# Reshaping a helical minibinder on the GspE N-terminal domain

## The covered surface

The target was the N-terminal domain of the type II secretion system protein GspE from Cyanophyceae. The binder, an 80-residue helical minibinder, covered a surface rich in aromatic side chains. Part of it lay on target helices, where a tryptophan sat among lysines, an arginine and a glutamate. The rest was a loop carrying a phenylalanine, a second tryptophan and a valine. Another tryptophan marked the far edge.

Nothing here was measured in a laboratory: every structure and every effect described is the output of a prediction model, and whether any of these designs binds is unknown.

Target sequence: MQLGQILLQKKWISSEQLEEVIQLQISQKNRLGELLLQKGLIVNNQLEAALKEQYWRKNGFWVID

Starting binder sequence: SSSEKMREEMFREFVKALIKGDIAMYETFISLVRDDVKKGRTKRMREFVEEIRKKVEGKDIKDKKAAEELFEKLMKMLNQ

A model of the two together, with the target as the first chain:
């Protein structure tokens, strides 16, 4: 699950806000999370929690039998 | 194993979040529990949540009411 999807599911950002930042990312080559912080759309502990969730979901946290 | 190491890492992170009152991490915890419930894999997650609850028992938690509400919500999800 991608970082943007995690943030949308938590309703911490809107789809419009995510689209705006993705467009900005094209020109600035910054990571999505950095741009979201810079624009004040999320705060540090929200980003940290979402990145940890992304990492755990990507690596198949304990759900592996 | 790598899955055991990840479980230990998650345990540490959720215990830390409870002590500090990190609401964003509460939402991550809820999301992961919800996903396991959807997949029908509740036994290991229930054990995990119970272990965390035991670990923070008696500790000085910043927002004890919020932590109790989180545990009640998680256990309701896992026992339904």
């Amino acid at each position: 699950m991608q970082l943007g999807q995690i943030l949308l599911q938590k309703k911490w950002i809107s789809s419009e806000q995510l689209e705006e930042v993705i467009q900005l990312q094209i020109s600035q080559k910054n990571r999505l999370g950095e741009l979201l912080l810079q624009k004040g759309l999320i705060v540090n502990n929200q980003l940290e929690a979402a990145l940890k969730e992304q990492y755990w979901r990507k690596n198949g946290f304990w759900v592996i039998d | 194993s790598s899955s055991e190491k990840m479980r230990e890492e998650m345990f540490r992170e959720f215990v830390k979040a409870l002590i500090k009152g990190d609401i964003a991490m509460y939402e991550t915890f809820i999301s992961l529990v919800r996903d396991d419930v959807k997949k029908g894999r509740t036994k290991r997650m229930r054990e995990f949540v119970e272990e965390i609850r035991k670990k923070v028992e008696g500790k000085d938690i910043k927002d004890k009411k919020a932590a109790e509400e989180l545990f009640e919500k998680l256990m309701k999800m896992l026992n339904q």

In each round, edits were made to the best design so far, called the reference. At the outset, that was the starting design. Its helix 1 laid M6, M10 and F14 against target W56, while E13 formed a salt bridge with target K52. Helix 2 ran from A24, near target W12, to D35 and D36, near target R57 and W62. Helix 3 met the target's aromatic loop through M45 and F48.

## Helix 2, from the K10 edge to the aromatic loop

The first round combined M10I/E27D/T28R, one edit on helix 1 and two on helix 2. Predicted binding was much weaker, so the reference stayed. M10 had packed on target W56 and F61, E27 had contacted W12 and made a backbone hydrogen bond to K10, and T28 had hydrogen-bonded to E53 and the backbone of A49. The model gave no reliable placement for the new side chains. Arginine's bulk may have been hard to fit in T28's place, but the edits were not separated.

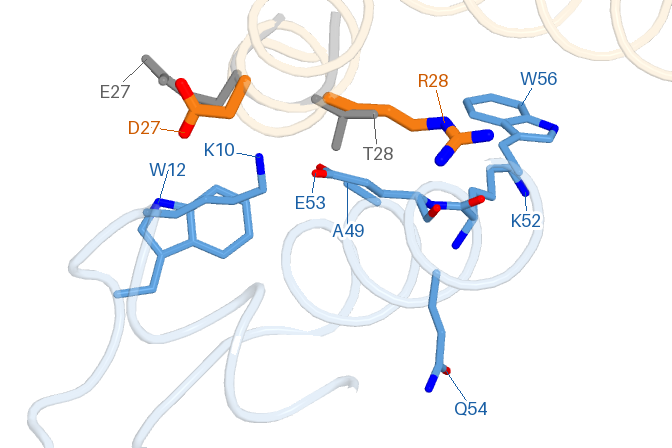
Close-up of T28R and E27D laid onto the earlier design's pose, with the old side chains in gray, the new ones in orange and target residues including K10, W12, E53 and W56 in blue. Dashes in these pictures mark polar contacts in a single prediction; a bond that most other predictions lack is treated as absent in the text.

The next round tried E9R/D36E. The pair was predicted to bind worse, and the reference was kept. E9, on helix 1, had only grazed target Y55 and W56, and R9 held no lasting contact. On helix 2, D36 had hydrogen-bonded to target W62; E36 merely brushed W62 and F61. The charge was unchanged, so the longer side chain may have cost that bond.

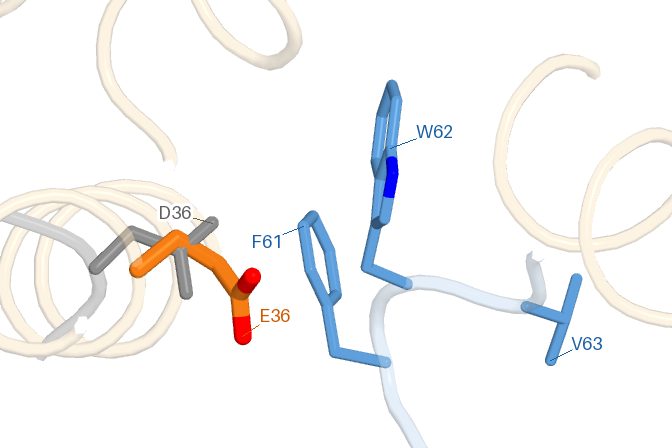
Close-up of D36E beside target F61, W62 and V63.

E13L/D35W/R41F followed, touching helix 1, helix 2 and the loop after it. These edits were expected to hurt binding badly, and none was carried forward. In the reference, E13 paired with target K52 and D35 with target R57, while R41 only skimmed V63. No trustworthy pose emerged for the variant. Two acids facing basic residues had been replaced by uncharged side chains, which plausibly removed favorable charge pairing.

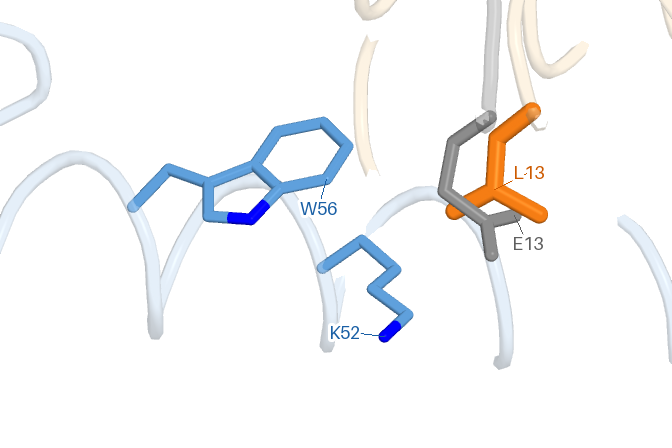
Close-up of E13L near target K52 and W56.

Then came S31H/D35Y/R41K. Predicted affinity fell sharply, leaving the reference as it was. H31 packed on target Q9, K10 and E53 but lost the hydrogen bond S31 had made to K10. Y35 packed on W62, giving up D35's salt bridge with R57, and K41 reached D65. The new contacts apparently did not make up for the lost polar ones.

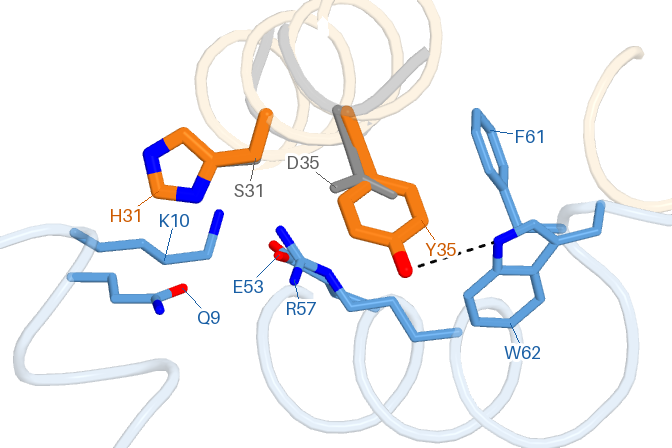
Close-up of S31H and D35Y among target K10, E53, R57 and W62.

## Helix 1 over W56

The following round held M6A/E27K/F48W, one edit on each of the first three helices. The model expected much weaker binding, and the reference did not change. M6 had packed on target Y55, W56, N59 and F61, whereas A6 touched that area only lightly. K27 kept E27's backbone bond to K10 and its packing on W12, and W48 still packed on W62. The clearest loss was therefore at position 6, where alanine offers less nonpolar surface, though the other edits may have contributed.

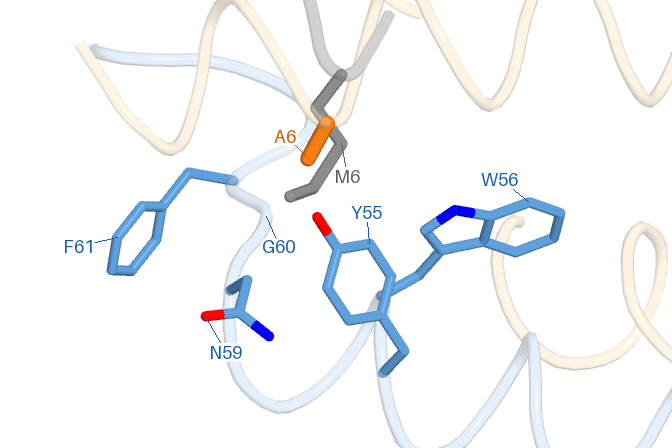
Close-up of M6A beside target Y55, W56, N59 and F61.

Position 6 was edited again in M6R/E13Q/L32Q. The variant was predicted to bind far worse and was set aside. M6 and L32 had both packed on target W56 and F61, and E13 had paired with K52. The new interface could not be modelled with confidence. Polar or charged groups had replaced two nonpolar side chains against aromatic rings, a likely mismatch.

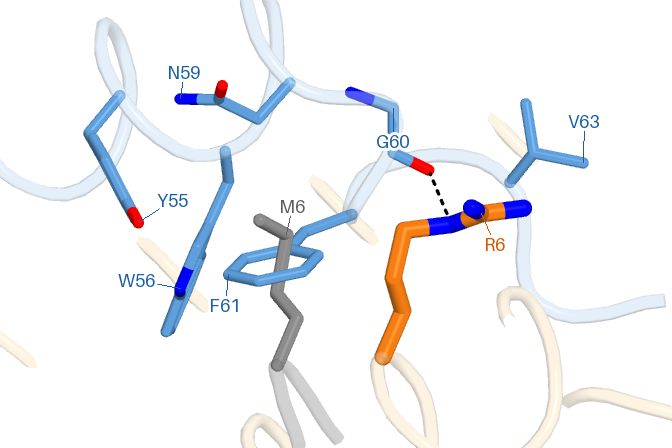
Close-up of M6R near target Y55, W56, N59 and F61.

## The W12 corner and its neighbors

A24I/D36M changed both ends of helix 2. Predicted binding was weaker, so the reference remained. I24 kept A24's packing on target W12, N45 and Q46. M36 packed on F61 and W62 but gave up D36's hydrogen bond to W62. Nearby, S31 exchanged its bond to K10 for one to E53, and F14 lost its packing on W56. These contacts shifted together, so the result cannot be assigned to either edit.

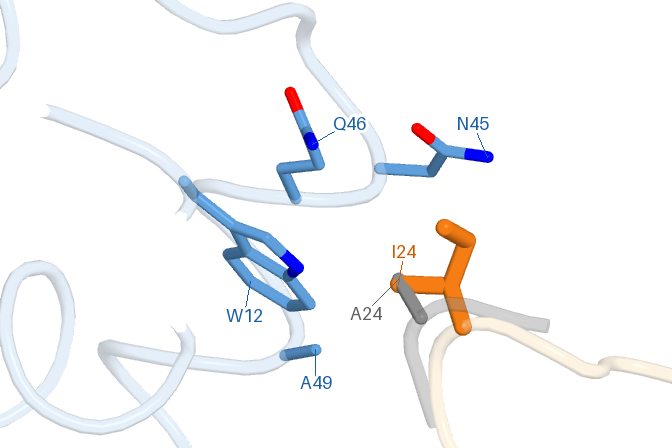
Close-up of A24I beside target W12, N45, Q46 and A49.

D22L/M25W/F48Q altered the loop before helix 2, helix 2 itself and helix 3. Binding was predicted to be much poorer, and the reference stood. D22 had hydrogen-bonded to target N45, M25 had packed on A49, K52 and W56, and F48 had packed on W62. The model could not settle the altered side chains. Leucine cannot replace aspartate's side-chain hydrogen bond, which may be part of the cost.

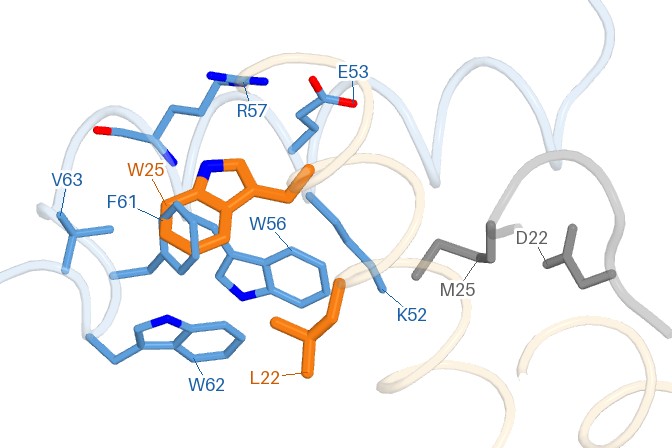
Close-up of M25W and D22L laid onto the earlier design's pose, with target K52, W56, F61 and W62 among the residues shown.

With A24G/D35L/R44K, edits fell on helices 2 and 3. The model expected a large loss of affinity, and the reference was retained. A24 had packed at the W12 corner, D35 had paired with target R57, and R44 had hydrogen-bonded to the backbone of I64. Their replacements had no dependable pose. Leucine at 35 removed the charge opposite R57, a plausible source of some of the loss.

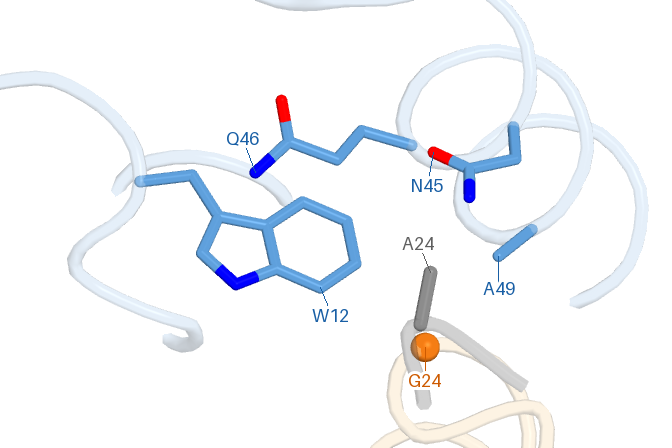
Close-up of A24G near target W12, N45, Q46 and A49.

## The K10 and E53 edge

T28K/S31Q put two longer side chains on helix 2. Predicted affinity dropped by a large margin, and the reference was unchanged. T28 had packed on target E53 and W56 and bonded to E53 and the backbone of A49; S31 had bonded to K10. No firm placement was found for K28 or Q31. Both are larger than the residues they replaced, so crowding is a possible reason.

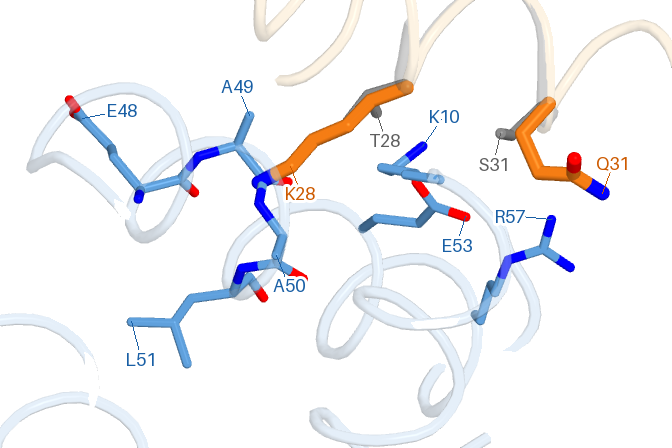
Close-up of T28K and S31Q laid onto the earlier design's pose, near target K10, A49, E53 and R57.

D22E/E27Q/R44K came next. It was expected to hurt binding, though not drastically, and was not adopted. E22 kept the acid but lost the hydrogen bond to target N45. Q27 preserved both the backbone bond to K10 and the packing on W12. K44 only grazed W62 and I64, without R44's bond to the I64 backbone. The lost polar contacts at 22 and 44 may explain the decline, but the round did not separate them.

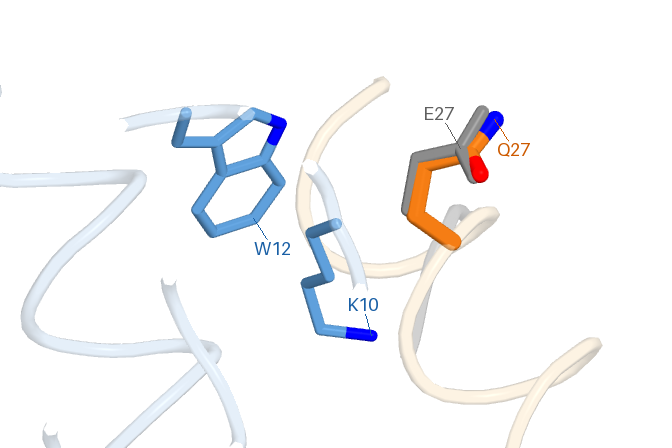
Close-up of E27Q beside target K10 and W12.

E13R/A24L/R41P reached from helix 1 to the loop after helix 2. The prediction was of severely weakened binding, and the reference held. A24 had packed on target W12, N45 and Q46, and R41 had barely met V63. The variant's contacts could not be read with confidence. R13 placed a positive charge where E13 had paired with K52, so repulsion is a reasonable suspicion.

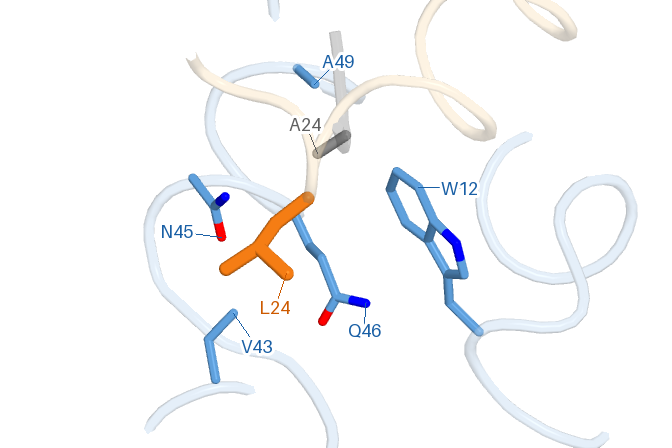
Close-up of A24L laid onto the earlier design's pose, with target W12, N45, Q46 and A49 among the residues shown.

E27D/T28V/K39R were all on helix 2. Predicted binding was stronger, and this variant became the new reference. D27 kept the backbone bond to target K10 and the packing on W12, and added a salt bridge with K10. V28 lost T28's hydrogen bonds but packed on A49, E53 and W56. R39 packed on W62, where K39 had made no steady contact. A nonpolar side chain against W56 may suit position 28, though the gain belongs to the three edits jointly.

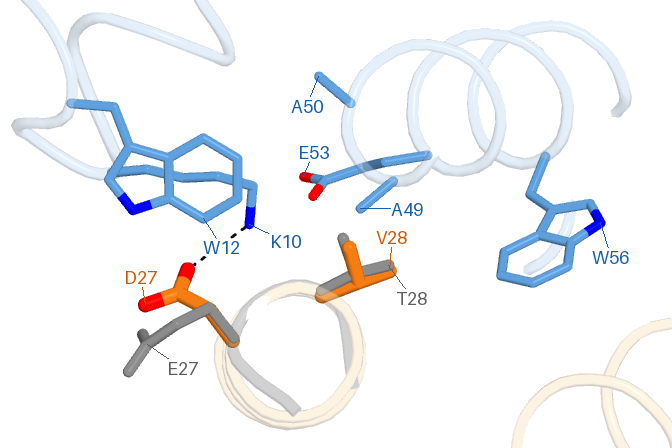
Close-up of T28V and E27D among target K10, W12, A49, E53 and W56.

## The aromatic loop and its acidic end

Built on that new reference, M10W/S31E/M45I was predicted to bind much worse, and it was dropped. W10 still packed on target W56 and F61. E31 only brushed its neighbors, losing S31's bond to K10, and D27's salt bridge with K10 disappeared too. I45 moved from F61 to I64. An added acid close to E53 may have been unfavorable, but the other edits could also matter.

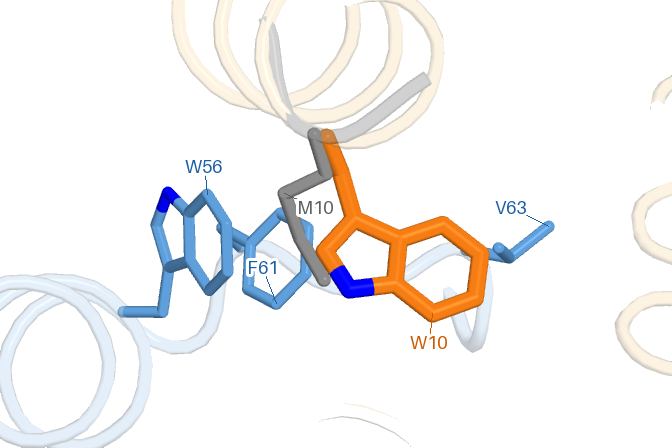
Close-up of M10W near target W56, F61 and V63.

F11V/M45A/M77I made three side chains smaller or changed their shape, on helices 1, 3 and 4. Predicted affinity was essentially unchanged, and the reference stayed in place. Neither position 11 nor position 77 touched the target before or after. A45 lost M45's packing on target F61, while E9 gained a hydrogen bond to W56. That gain may have offset the loss.

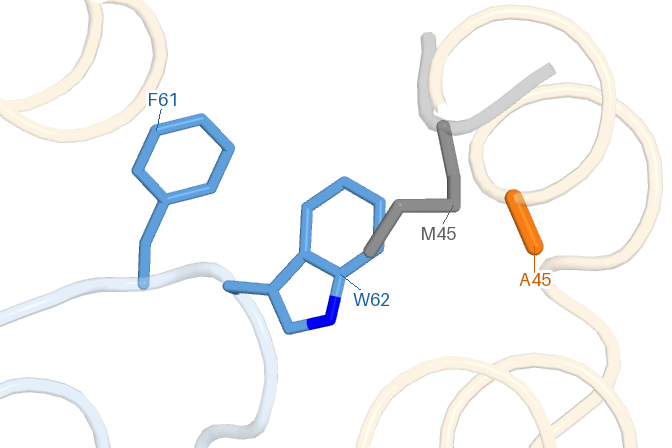
Close-up of M45A beside target F61 and W62.

D36A/R44K paired an edit near the end of helix 2 with one on helix 3. Predicted binding improved, and the variant became the reference. A36 packed on target W62, which D36 had only grazed. K44 packed on F61 and D65 and formed a salt bridge with D65, where R44 had only packed. D35 also gained a hydrogen bond to W62. A small nonpolar residue may sit better against W62 than an acid, but neither edit was tested alone on this background.

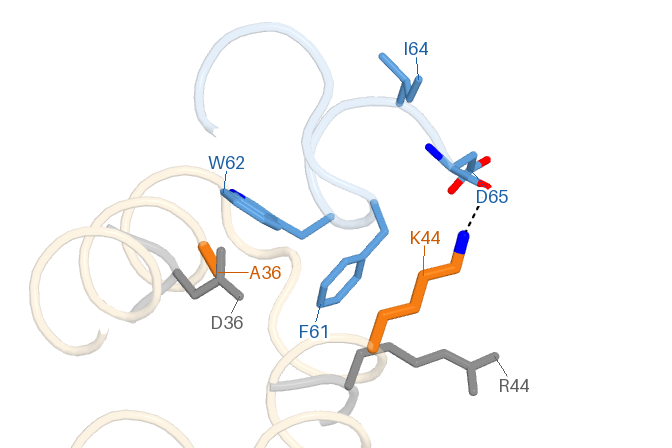
Close-up of R44K and D36A near target F61, W62, I64 and D65.

Against this updated reference, R7E/E13D/R39F was predicted to bind far worse and was rejected. D13 kept the packing on target W56 and the salt bridge with K52. E7 lost R7's packing on F61, and F39 moved from V63 to W62. Around them, M10 and A36 lost their packing on W62, and K44 lost its packing on F61. The weakened contact with the aromatic loop probably mattered, though its cause within the trio is unclear.

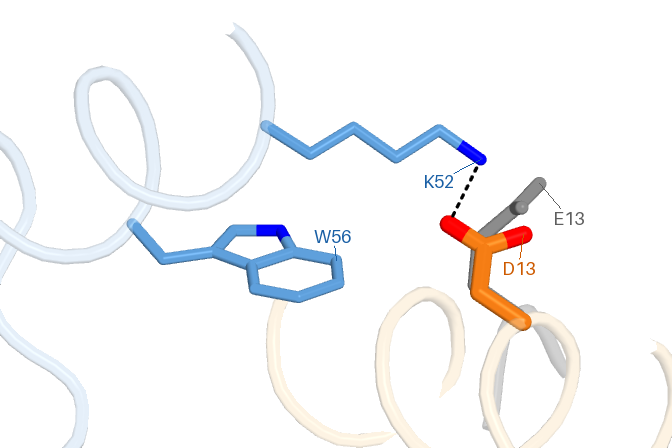
Close-up of E13D beside target K52 and W56.

R7L/A24M/R39Q revisited both arginines. A large drop in affinity was predicted, and the reference was kept. L7 packed on target I64 instead of F61, and Q39 only skimmed W62, losing R39's packing on V63. M24 packed more widely than A24, on W12, N45 and Q46. Elsewhere, D35 lost its hydrogen bond to W62. The broader contact at 24 evidently did not compensate, and the contacts do not single out a cause.

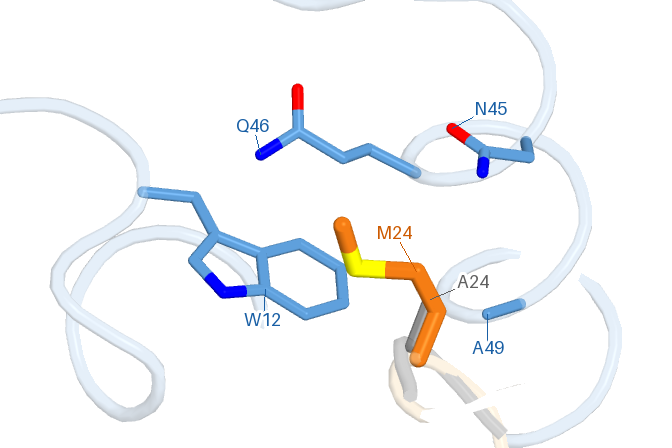
Close-up of A24M near target W12, N45, Q46 and A49.

## The assembled interface

The best design overall carried E27D/T28V/K39R and D36A/R44K. It was predicted to bind far better than the starting design, with a confidently modelled interface.

Final binder sequence: SSSEKMREEMFREFVKALIKGDIAMYDVFISLVRDAVKRGRTKKMREFVEEIRKKVEGKDIKDKKAAEELFEKLMKMLNQ

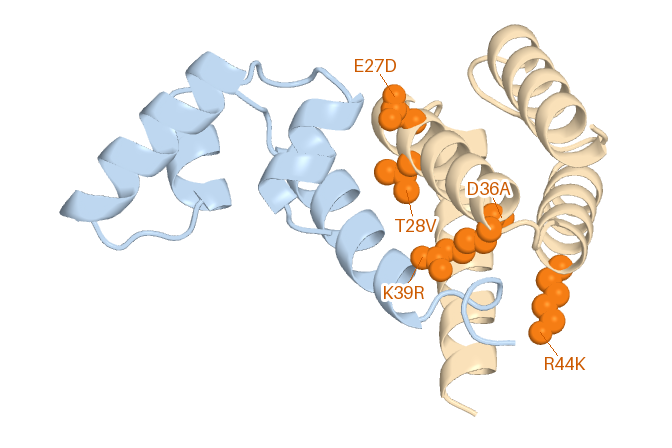
The whole final complex, with the target in pale blue, the binder in pale orange and the side chains that differ from the start as orange spheres.

## What this target wants from a binder

The predictions favor a nonpolar face over target W56, F61 and W62. M6, M10, F14, M25 and L32 supplied much of it in the final design, and every variant that changed M6, M10, M25 or L32 was predicted to be much weaker. Contact alone was not enough, since W10 kept its packing in a losing combination. M45 seemed more tolerant: its change to alanine, made with two edits away from the interface, had no clear effect.

Around that face, the predictions favor matched charges: E13 with target K52, D27 with K10, D35 with R57 and K44 with D65. Background matters, however. E27D and R44K each appeared in both weaker and stronger variants, so neither is a dependable gain by itself.

Small residues were favored at several tight places. A24 outlasted glycine, isoleucine, leucine and methionine; S31 outlasted histidine, glutamine and glutamate. At 28, valine appeared in a stronger variant, while arginine and lysine appeared in much weaker ones. At 36, alanine appeared in a stronger variant, while glutamate and methionine appeared in weaker ones. R39 was also favored over the phenylalanine and glutamine tried there.

What the predictions advise against is polar or charged replacement in the nonpolar face, loss of the acids facing K52 and R57, and long side chains at 28 and 31. Because the edits were tested in groups, these remain patterns to test one by one, not proven rules.